A nanobody against a DUF6894 domain-containing protein

The surface this nanobody covers is part helix, part strand and part loop, with hydrophobic and charged side chains lying close together. It belongs to our target, a DUF6894 domain-containing protein from Erythrobacteraceae.

Target sequence: MPDFRFFLERGNMRSREVSFDLPDLSVVGHVAKQFARQHAAREIGTGHLNLAQEVTVLDCTDAVVARYPLADFLCVE

Starting nanobody: QVQLQESGGGLVQAGGSLRLSCAASGSISNFNNLGWYRQAPGKEREFVAAIFSDGDTSYRDSVKGRFTISRDNAKNTVYLQMNSLKPEDTAVYYCAAMRFSAYSSDKYWGQGTQVTVSS

The two are predicted to dock like this:
């Protein structure tokens, strides 16, 4: 199965990459949503949440194959 | 429910150009990932290009400088301009649209359009 690497970024700052072996790009969006929500939950636990972050997904050739704003995965009212 | 329909494929000589279109049956403005993928016979489907909600783009290395992805939200259409085509670009090209949000996990694929590049 192909490796996809996930990280959060804001401007020129980025988190450590987390790698998953996933069957194809159709699963990547679901994993990105869970990855982002888990990160947001940890941030909220400290009293802070940076909504300007994005999840970036690389394939094995280092191409950016997906990008999701963290805010798109949340409902903030 | 969004339907995607590709057009603009065909037979072209090496060095030639084609413009693929992907018409959506509904608004594409809220999709956070729009892209093109391709699959040659006996090979896995591979990433070609993507355009994101902020207008930023990404390309497979082998097509950088030759291919350009764009979108027209008013026409609900995604384009792939392919220049300097090579025989190795021969494949079925698929349009993809992805909307992953707090309330939706929608992904749509078109049926594909054949691109054949002869030497």
């Amino acid at each position: 199965m192909p490796d996809f690497r996930f990280f959060l970024e804001r401007g020129n700052m980025r988190s450590r990459e987390v790698s998953f072996d996933l069957p194809d790009l159709s699963v990547v969006g679901h994993v990105a949503k869970q990855f982002a929500r888990q990160h947001a939950a940890r941030e909220i636990g400290t009293g802070h949440l940076n909504l300007a972050q994005e999840v970036t997904v690389l394939d094995c050739t280092d191409a950016v194959v997906a990008r999701y704003p963290l805010a798109d995965f949340l409902c903030v009212e | 429910q969004v339907q995607l329909q590709e057009s603009g494929g065909g037979l072209v000589q090496a060095g030639g150009s084609l413009r693929l279109s992907c018409a959506a049956s509904g608004s594409i403005s809220n999709f956070n990932n729009l892209g093109w993928y391709r699959q040659a016979p006996g090979k896995e489907r591979e990433f070609v290009a993507a355009i994101f909600s902020d207008g930023d783009t990404s390309y497979r290395d082998s097509v950088k400088g030759r291919f350009t992805i764009s979108r027209d939200n008013a026409k609900n259409t995604v384009y792939l301009q392919m220049n300097s085509l090579k025989p190795e670009d021969t494949a079925v090209y698929y349009c993809a649209a992805m909307r992953f949000s707090a309330y939706s996990s929608d992904k749509y694929w078109g049926q594909g359009t054949q691109v054949t590049v002869s030497s």

All structures and binding effects here are computed rather than measured, and may be mistaken. Numbering runs sequentially along each chain, not by an antibody scheme. Each mutant makes one change to the parent, meaning the best nanobody so far.

1. Problem: Does Phe52Trp weaken or strengthen binding to the target? Solution: It weakens predicted binding, and we keep the parent. In the binder's CDR2, Phe52 lies against target Val64, Ala66 and Arg67. With tryptophan, the nanobody cannot be placed reliably, so we have no new contacts to read. The larger ring may simply not fit against this stretch.

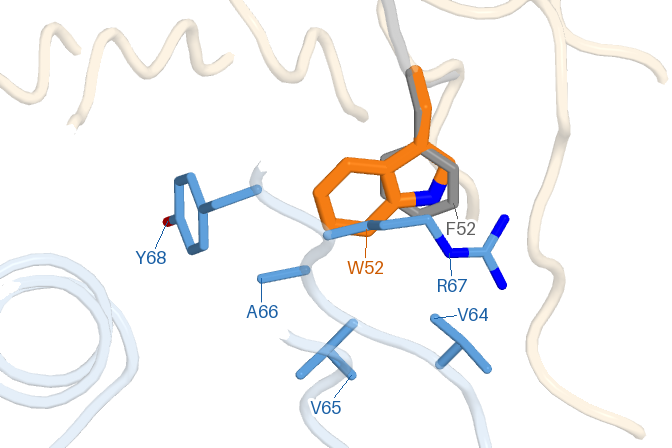
Phe52Trp laid onto the parent's pose near target Val64 to Tyr68, with the old side chain gray, the new one orange and target residues blue. Each close-up shows one of several predicted models, with close polar atoms joined by dashes; the discussion ignores those that don't recur across predictions.

2. Problem: Is complex formation favoured or disfavoured by Asn33Asp? Solution: Disfavoured, in the prediction, so asparagine stays. Asn33 of CDR1 touches target Ala66 and Tyr68 and hydrogen-bonds to the backbone of Arg67. The mutant yields no dependable pose. Aspartate has nearly the same shape, but it is charged and its side chain cannot donate a hydrogen bond, either of which could explain the loss.

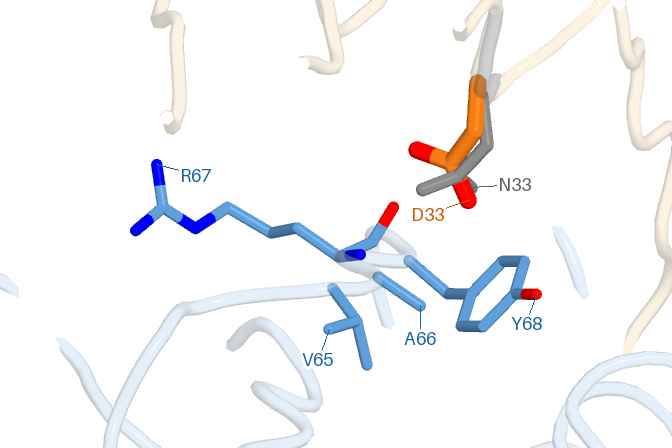
Asn33Asp laid onto the parent's pose beside target Ala66, Arg67 and Tyr68.

3. Problem: Does Ala102Ile make this nanobody a better binder? Solution: No, a worse one as modelled, and the change is dropped. Ala102 of CDR3 makes backbone hydrogen bonds with target Arg37 and Asp72 and rests on Phe73 and Leu74. Those hydrophobic neighbours might seem to invite isoleucine, yet the mutant's placement is uncertain. The contacts do not tell us why.

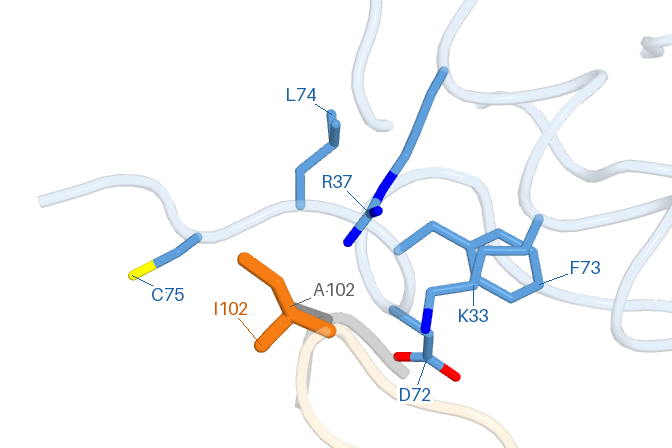
Ala102Ile with target Arg37, Asp72, Phe73 and Leu74.

4. Problem: How is binding affected by Ser101Ile? Solution: Negatively, by prediction, so the parent stands. Binder Ser101 has a backbone hydrogen bond to target Lys33, while the mutant settles into no trustworthy arrangement. Isoleucine could in principle make the same backbone bond, so its bulk or its lack of a hydroxyl may be disturbing the loop.

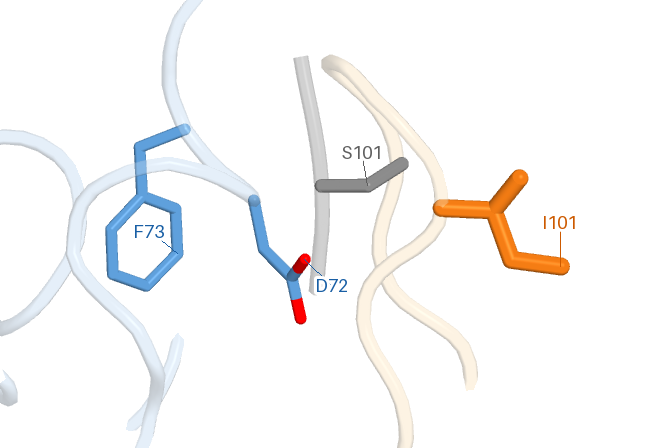
Ser101Ile with target Asp72 and Phe73.

5. Problem: Does Ser58Met weaken or strengthen binding? Solution: It is predicted to weaken it, and we retain serine. Ser58 of CDR2 sits against target Val64 and hydrogen-bonds to its backbone. With methionine, no convincing complex emerges. A short hydroxyl side chain probably suits this close approach to the target backbone better than a long, nonpolar one.

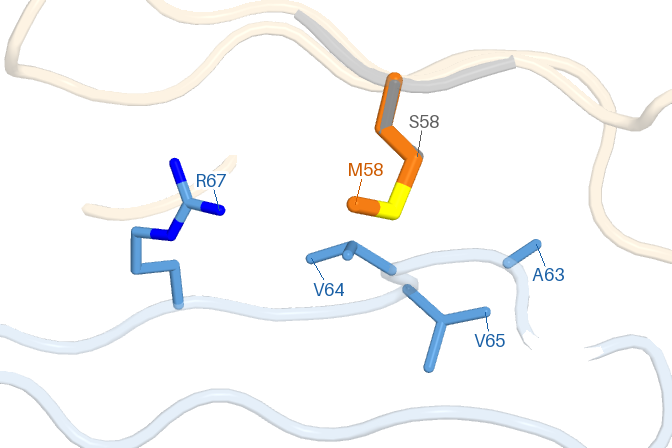
Ser58Met laid onto the parent's pose near target Ala63, Val64 and Val65.

6. Problem: Is complex formation favoured or disfavoured by Ser105Asn? Solution: Strongly favoured, in the prediction, and this mutant becomes the parent. Ser105 of CDR3 hydrogen-bonds to target Lys33. Asparagine keeps that bond and also reaches target His30, about a helical turn away. Its longer amide side chain seems able to accept a bond from the lysine while resting against the histidine.

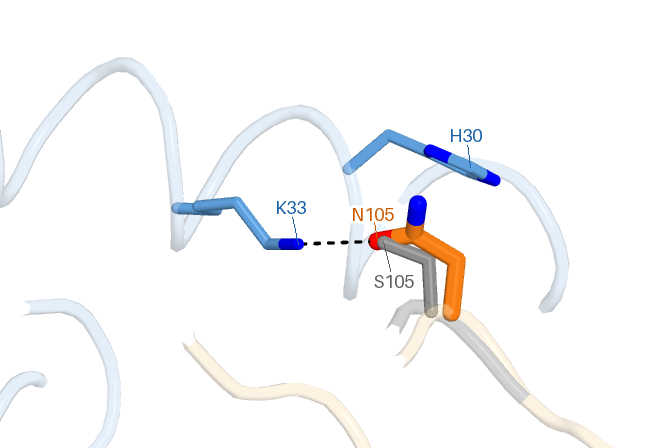
Ser105Asn with target His30 and Lys33.

7. Problem: Does Asn105Thr make this a better binder? Solution: No, it is computed to be a far worse one, so asparagine stays. Where binder Asn105 engages target His30 and bonds to Lys33, threonine only grazes them. Both serine and threonine offer a hydroxyl close to the backbone, and both fare much worse than asparagine. That suggests the amide's reach and geometry matter more than polarity alone.

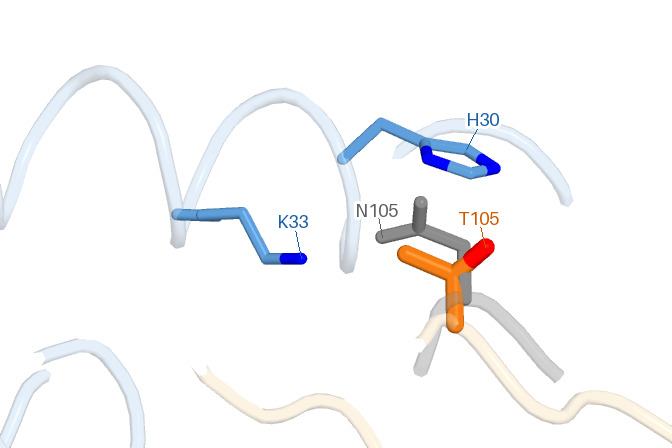
Asn105Thr with target His30 and Lys33.

8. Problem: How is binding affected by Phe100Lys? Solution: Very negatively, as modelled, and we discard the change. Phe100 of CDR3 nestles among target Gly29, His30, Tyr68 and Phe73. Lysine trades the His30 contact for one with target Lys33, and binder Asn105 loses its hydrogen bond to that residue. A new bond from binder Asn32 to target Asp72 does not compensate. The likely costs are losing a ring among aromatic neighbours and putting one positive charge beside another.

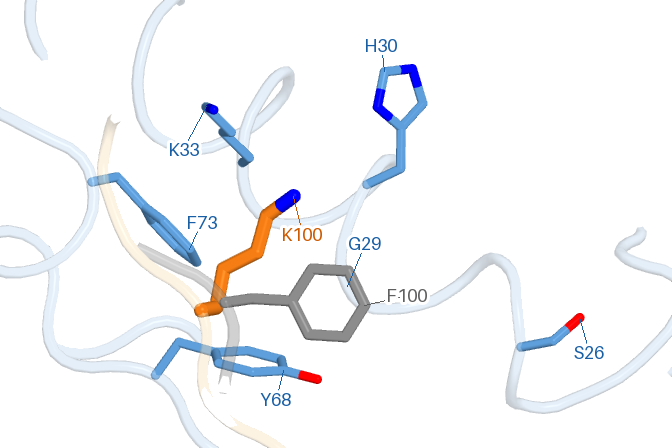
Phe100Lys with target Gly29, His30, Lys33, Tyr68 and Phe73.

9. Problem: Does Phe100Tyr weaken or strengthen binding? Solution: Neither; predicted binding is about steady, and the parent keeps phenylalanine. Tyrosine meets the same target residues, Gly29, His30, Tyr68 and Phe73. The ring appears to do the work, with the added hydroxyl tolerated but bringing no evident benefit.

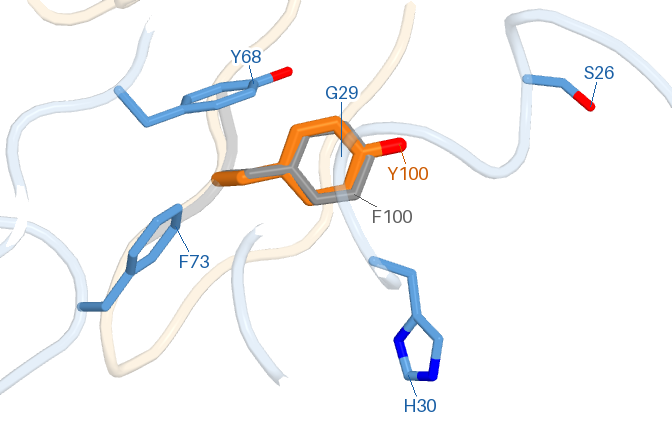
Phe100Tyr with target Gly29, His30, Tyr68 and Phe73.

10. Problem: Is complex formation favoured or disfavoured by Asn32Asp? Solution: Heavily disfavoured, by prediction, so we stay with the parent. Asn32 of CDR1 leans on target Tyr68, whereas the mutant has no reliable pose. Target Asp72 is nearby, which makes repulsion between carboxylates a plausible cause, though only an inferred one.

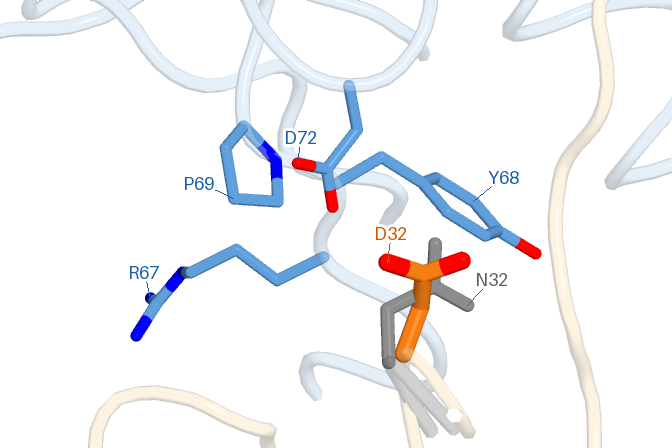
Asn32Asp laid onto the parent's pose near target Tyr68, Pro69 and Asp72.

11. Problem: Does Phe100Leu make this a better binder? Solution: No, a worse one is predicted, and phenylalanine remains. Leucine still touches target Gly29, Tyr68 and Phe73, but both it and binder Asn105 lose contact with target His30. Compare the side chains tried here: the aromatic ones hold His30, while leucine and lysine do not. Hydrophobicity alone seems insufficient without the breadth of a ring.

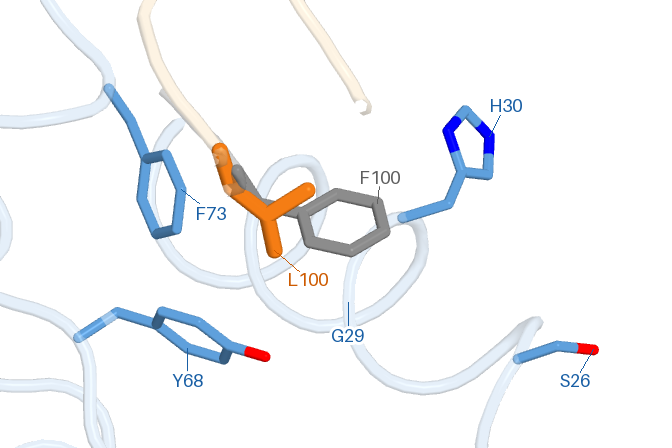
Phe100Leu with target Gly29, His30, Tyr68 and Phe73.

12. Problem: How is binding affected by Asp54Ser? Solution: Positively, in the prediction, and the new parent carries this change along with Ser105Asn. Asp54 of CDR2 holds a negative charge close to the target's Glu54. Neutral serine hardly meets that glutamate, so the gain probably comes from relieving repulsion. Binder Asn32 also picks up a hydrogen bond to target Asp72, which may contribute.

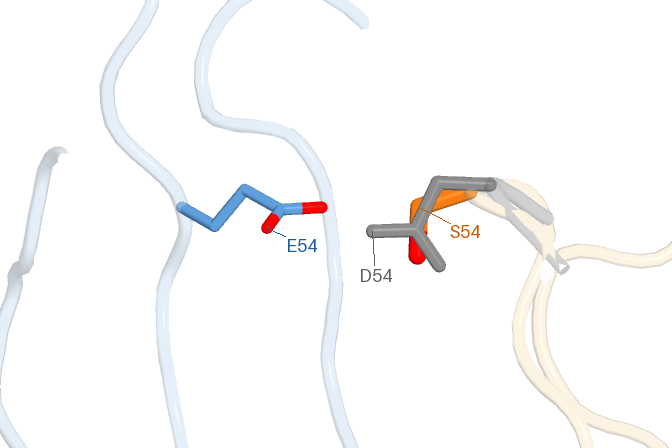
The binder's Asp54Ser with the target's Glu54.

13. Problem: On the present parent, does Ala102Ile weaken or strengthen binding? Solution: Neither; computed binding holds roughly level, and alanine stays. Isoleucine preserves the backbone-to-backbone bond with target Asp72 and the contacts with Phe73 and Leu74. It reaches target Cys75, but binder Tyr103 loses its own contact there, so the two effects may cancel. This same change hurts the starting design, which shows that an outcome can depend on the rest of the binder.

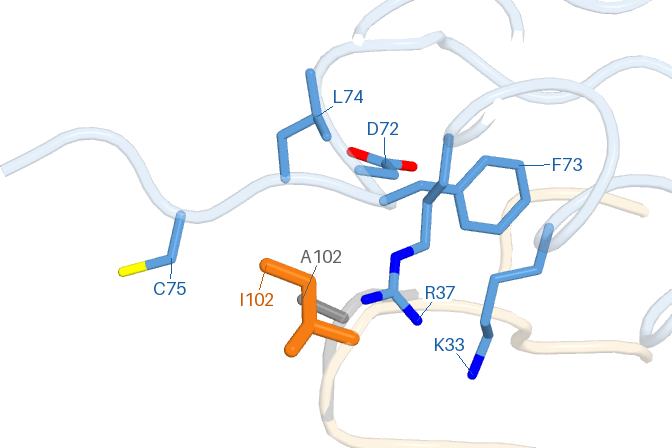
Ala102Ile with target Asp72, Phe73, Leu74 and Cys75.

14. Problem: Is complex formation favoured or disfavoured by Lys107Leu? Solution: Favoured, as modelled, and the change joins the parent. Lys107 of CDR3 touches target Ser26. Leucine keeps that contact and adds target Leu25, against which binder Met98 and framework Trp109 now also settle. Replacing a charged side chain with a nonpolar one seems to let a hydrophobic cluster close around the target's leucine.

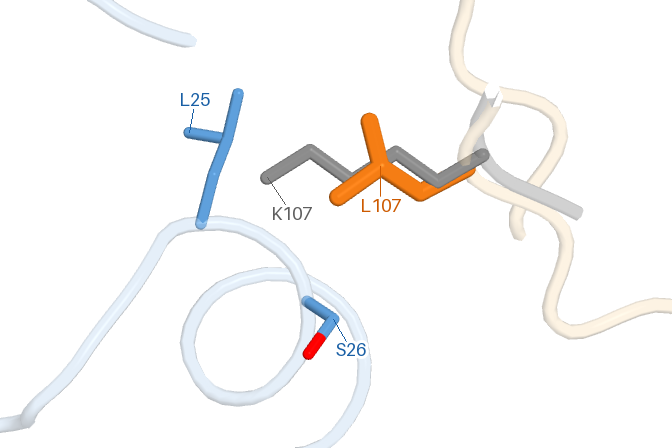
Lys107Leu with target Leu25 and Ser26.

15. Problem: Does Ser101Thr make this a better binder? Solution: No, it is predicted to be much the same, so we keep serine. Either residue makes the backbone hydrogen bond to target Lys33 and lies against target Asp72. Threonine branches near the backbone just as isoleucine does, so small size or polarity may matter more than branching. Be cautious, though, because those two mutants have different parents.

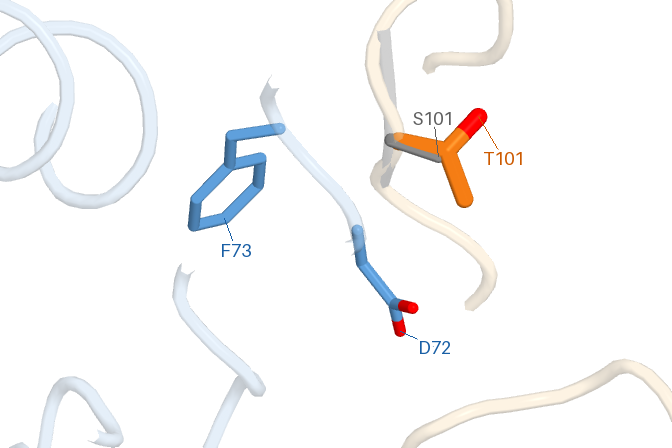
Ser101Thr with target Asp72 and Phe73.

16. Problem: How is binding affected by Phe52Met? Solution: Negatively, by prediction, and the parent is unchanged. Binder Phe52 here spans target Val64, Val65, Ala66 and Arg67. Methionine gives up Val65, and binder Asn33 loses contact with target Tyr68. Since tryptophan also fares worse, the site seems to prefer a flat ring of moderate size to either a flexible chain or a larger ring.

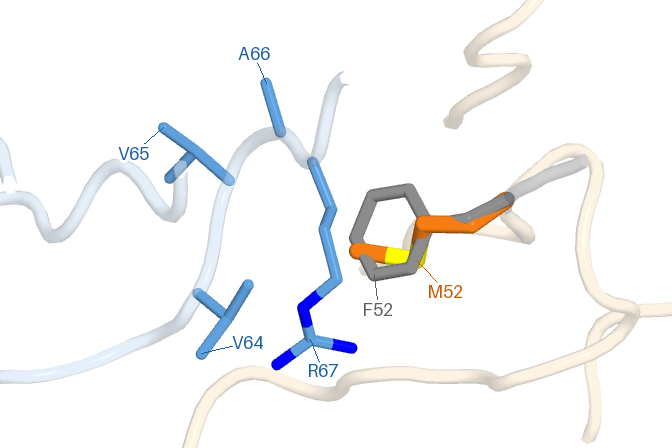
Phe52Met with target Val64, Val65, Ala66 and Arg67.

The best design in this series carries Asp54Ser/Ser105Asn/Lys107Leu. It is predicted to bind far better than the start, and its interface is modelled with confidence.

Final nanobody: QVQLQESGGGLVQAGGSLRLSCAASGSISNFNNLGWYRQAPGKEREFVAAIFSSGDTSYRDSVKGRFTISRDNAKNTVYLQMNSLKPEDTAVYYCAAMRFSAYSNDLYWGQGTQVTVSS

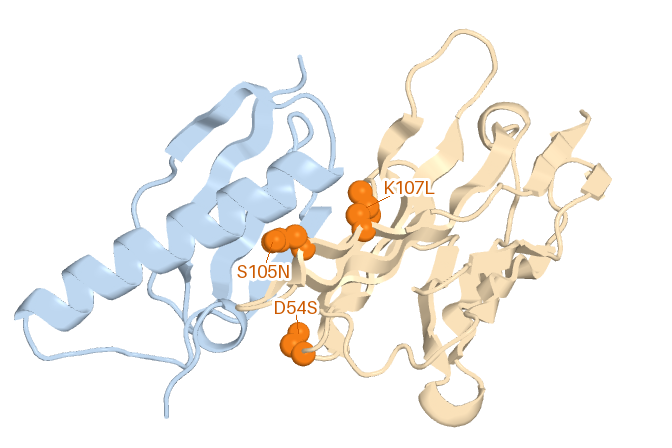
The whole final complex, with the target pale blue, the binder pale orange and the side chains that differ from the start as orange spheres.

So what does this target want from a binder? Along its helical surface, the predictions favour three kinds of CDR3 side chain. They favour asparagine at 105, reaching target His30 and Lys33, and phenylalanine or tyrosine at 100, against target Gly29, His30 and Tyr68. They also favour leucine at 107, which joins binder Tyr37, Met98 and Trp109 around target Leu25.

Along the target's strand and adjoining loop, the predictions favour the binder's Phe52 for packing, its Asn33 and Ser58 for hydrogen bonds to the target backbone, and its Asn32 beside target Tyr68 and Asp72. Neutral serine is preferred to aspartate at binder position 54. Binder Asp56 forms a salt bridge with target Arg67, and framework Phe47 covers target Ala63 and Val65, though no mutant tests either. Small residues suffice at binder positions 101 and 102.

The predictions disfavour aspartate at binder positions 32, 33 and 54, lysine or leucine at 100, and short hydroxyl side chains at 105. They also argue against tryptophan or methionine at 52 and, at least in the starting design, methionine at 58 or isoleucine at 101.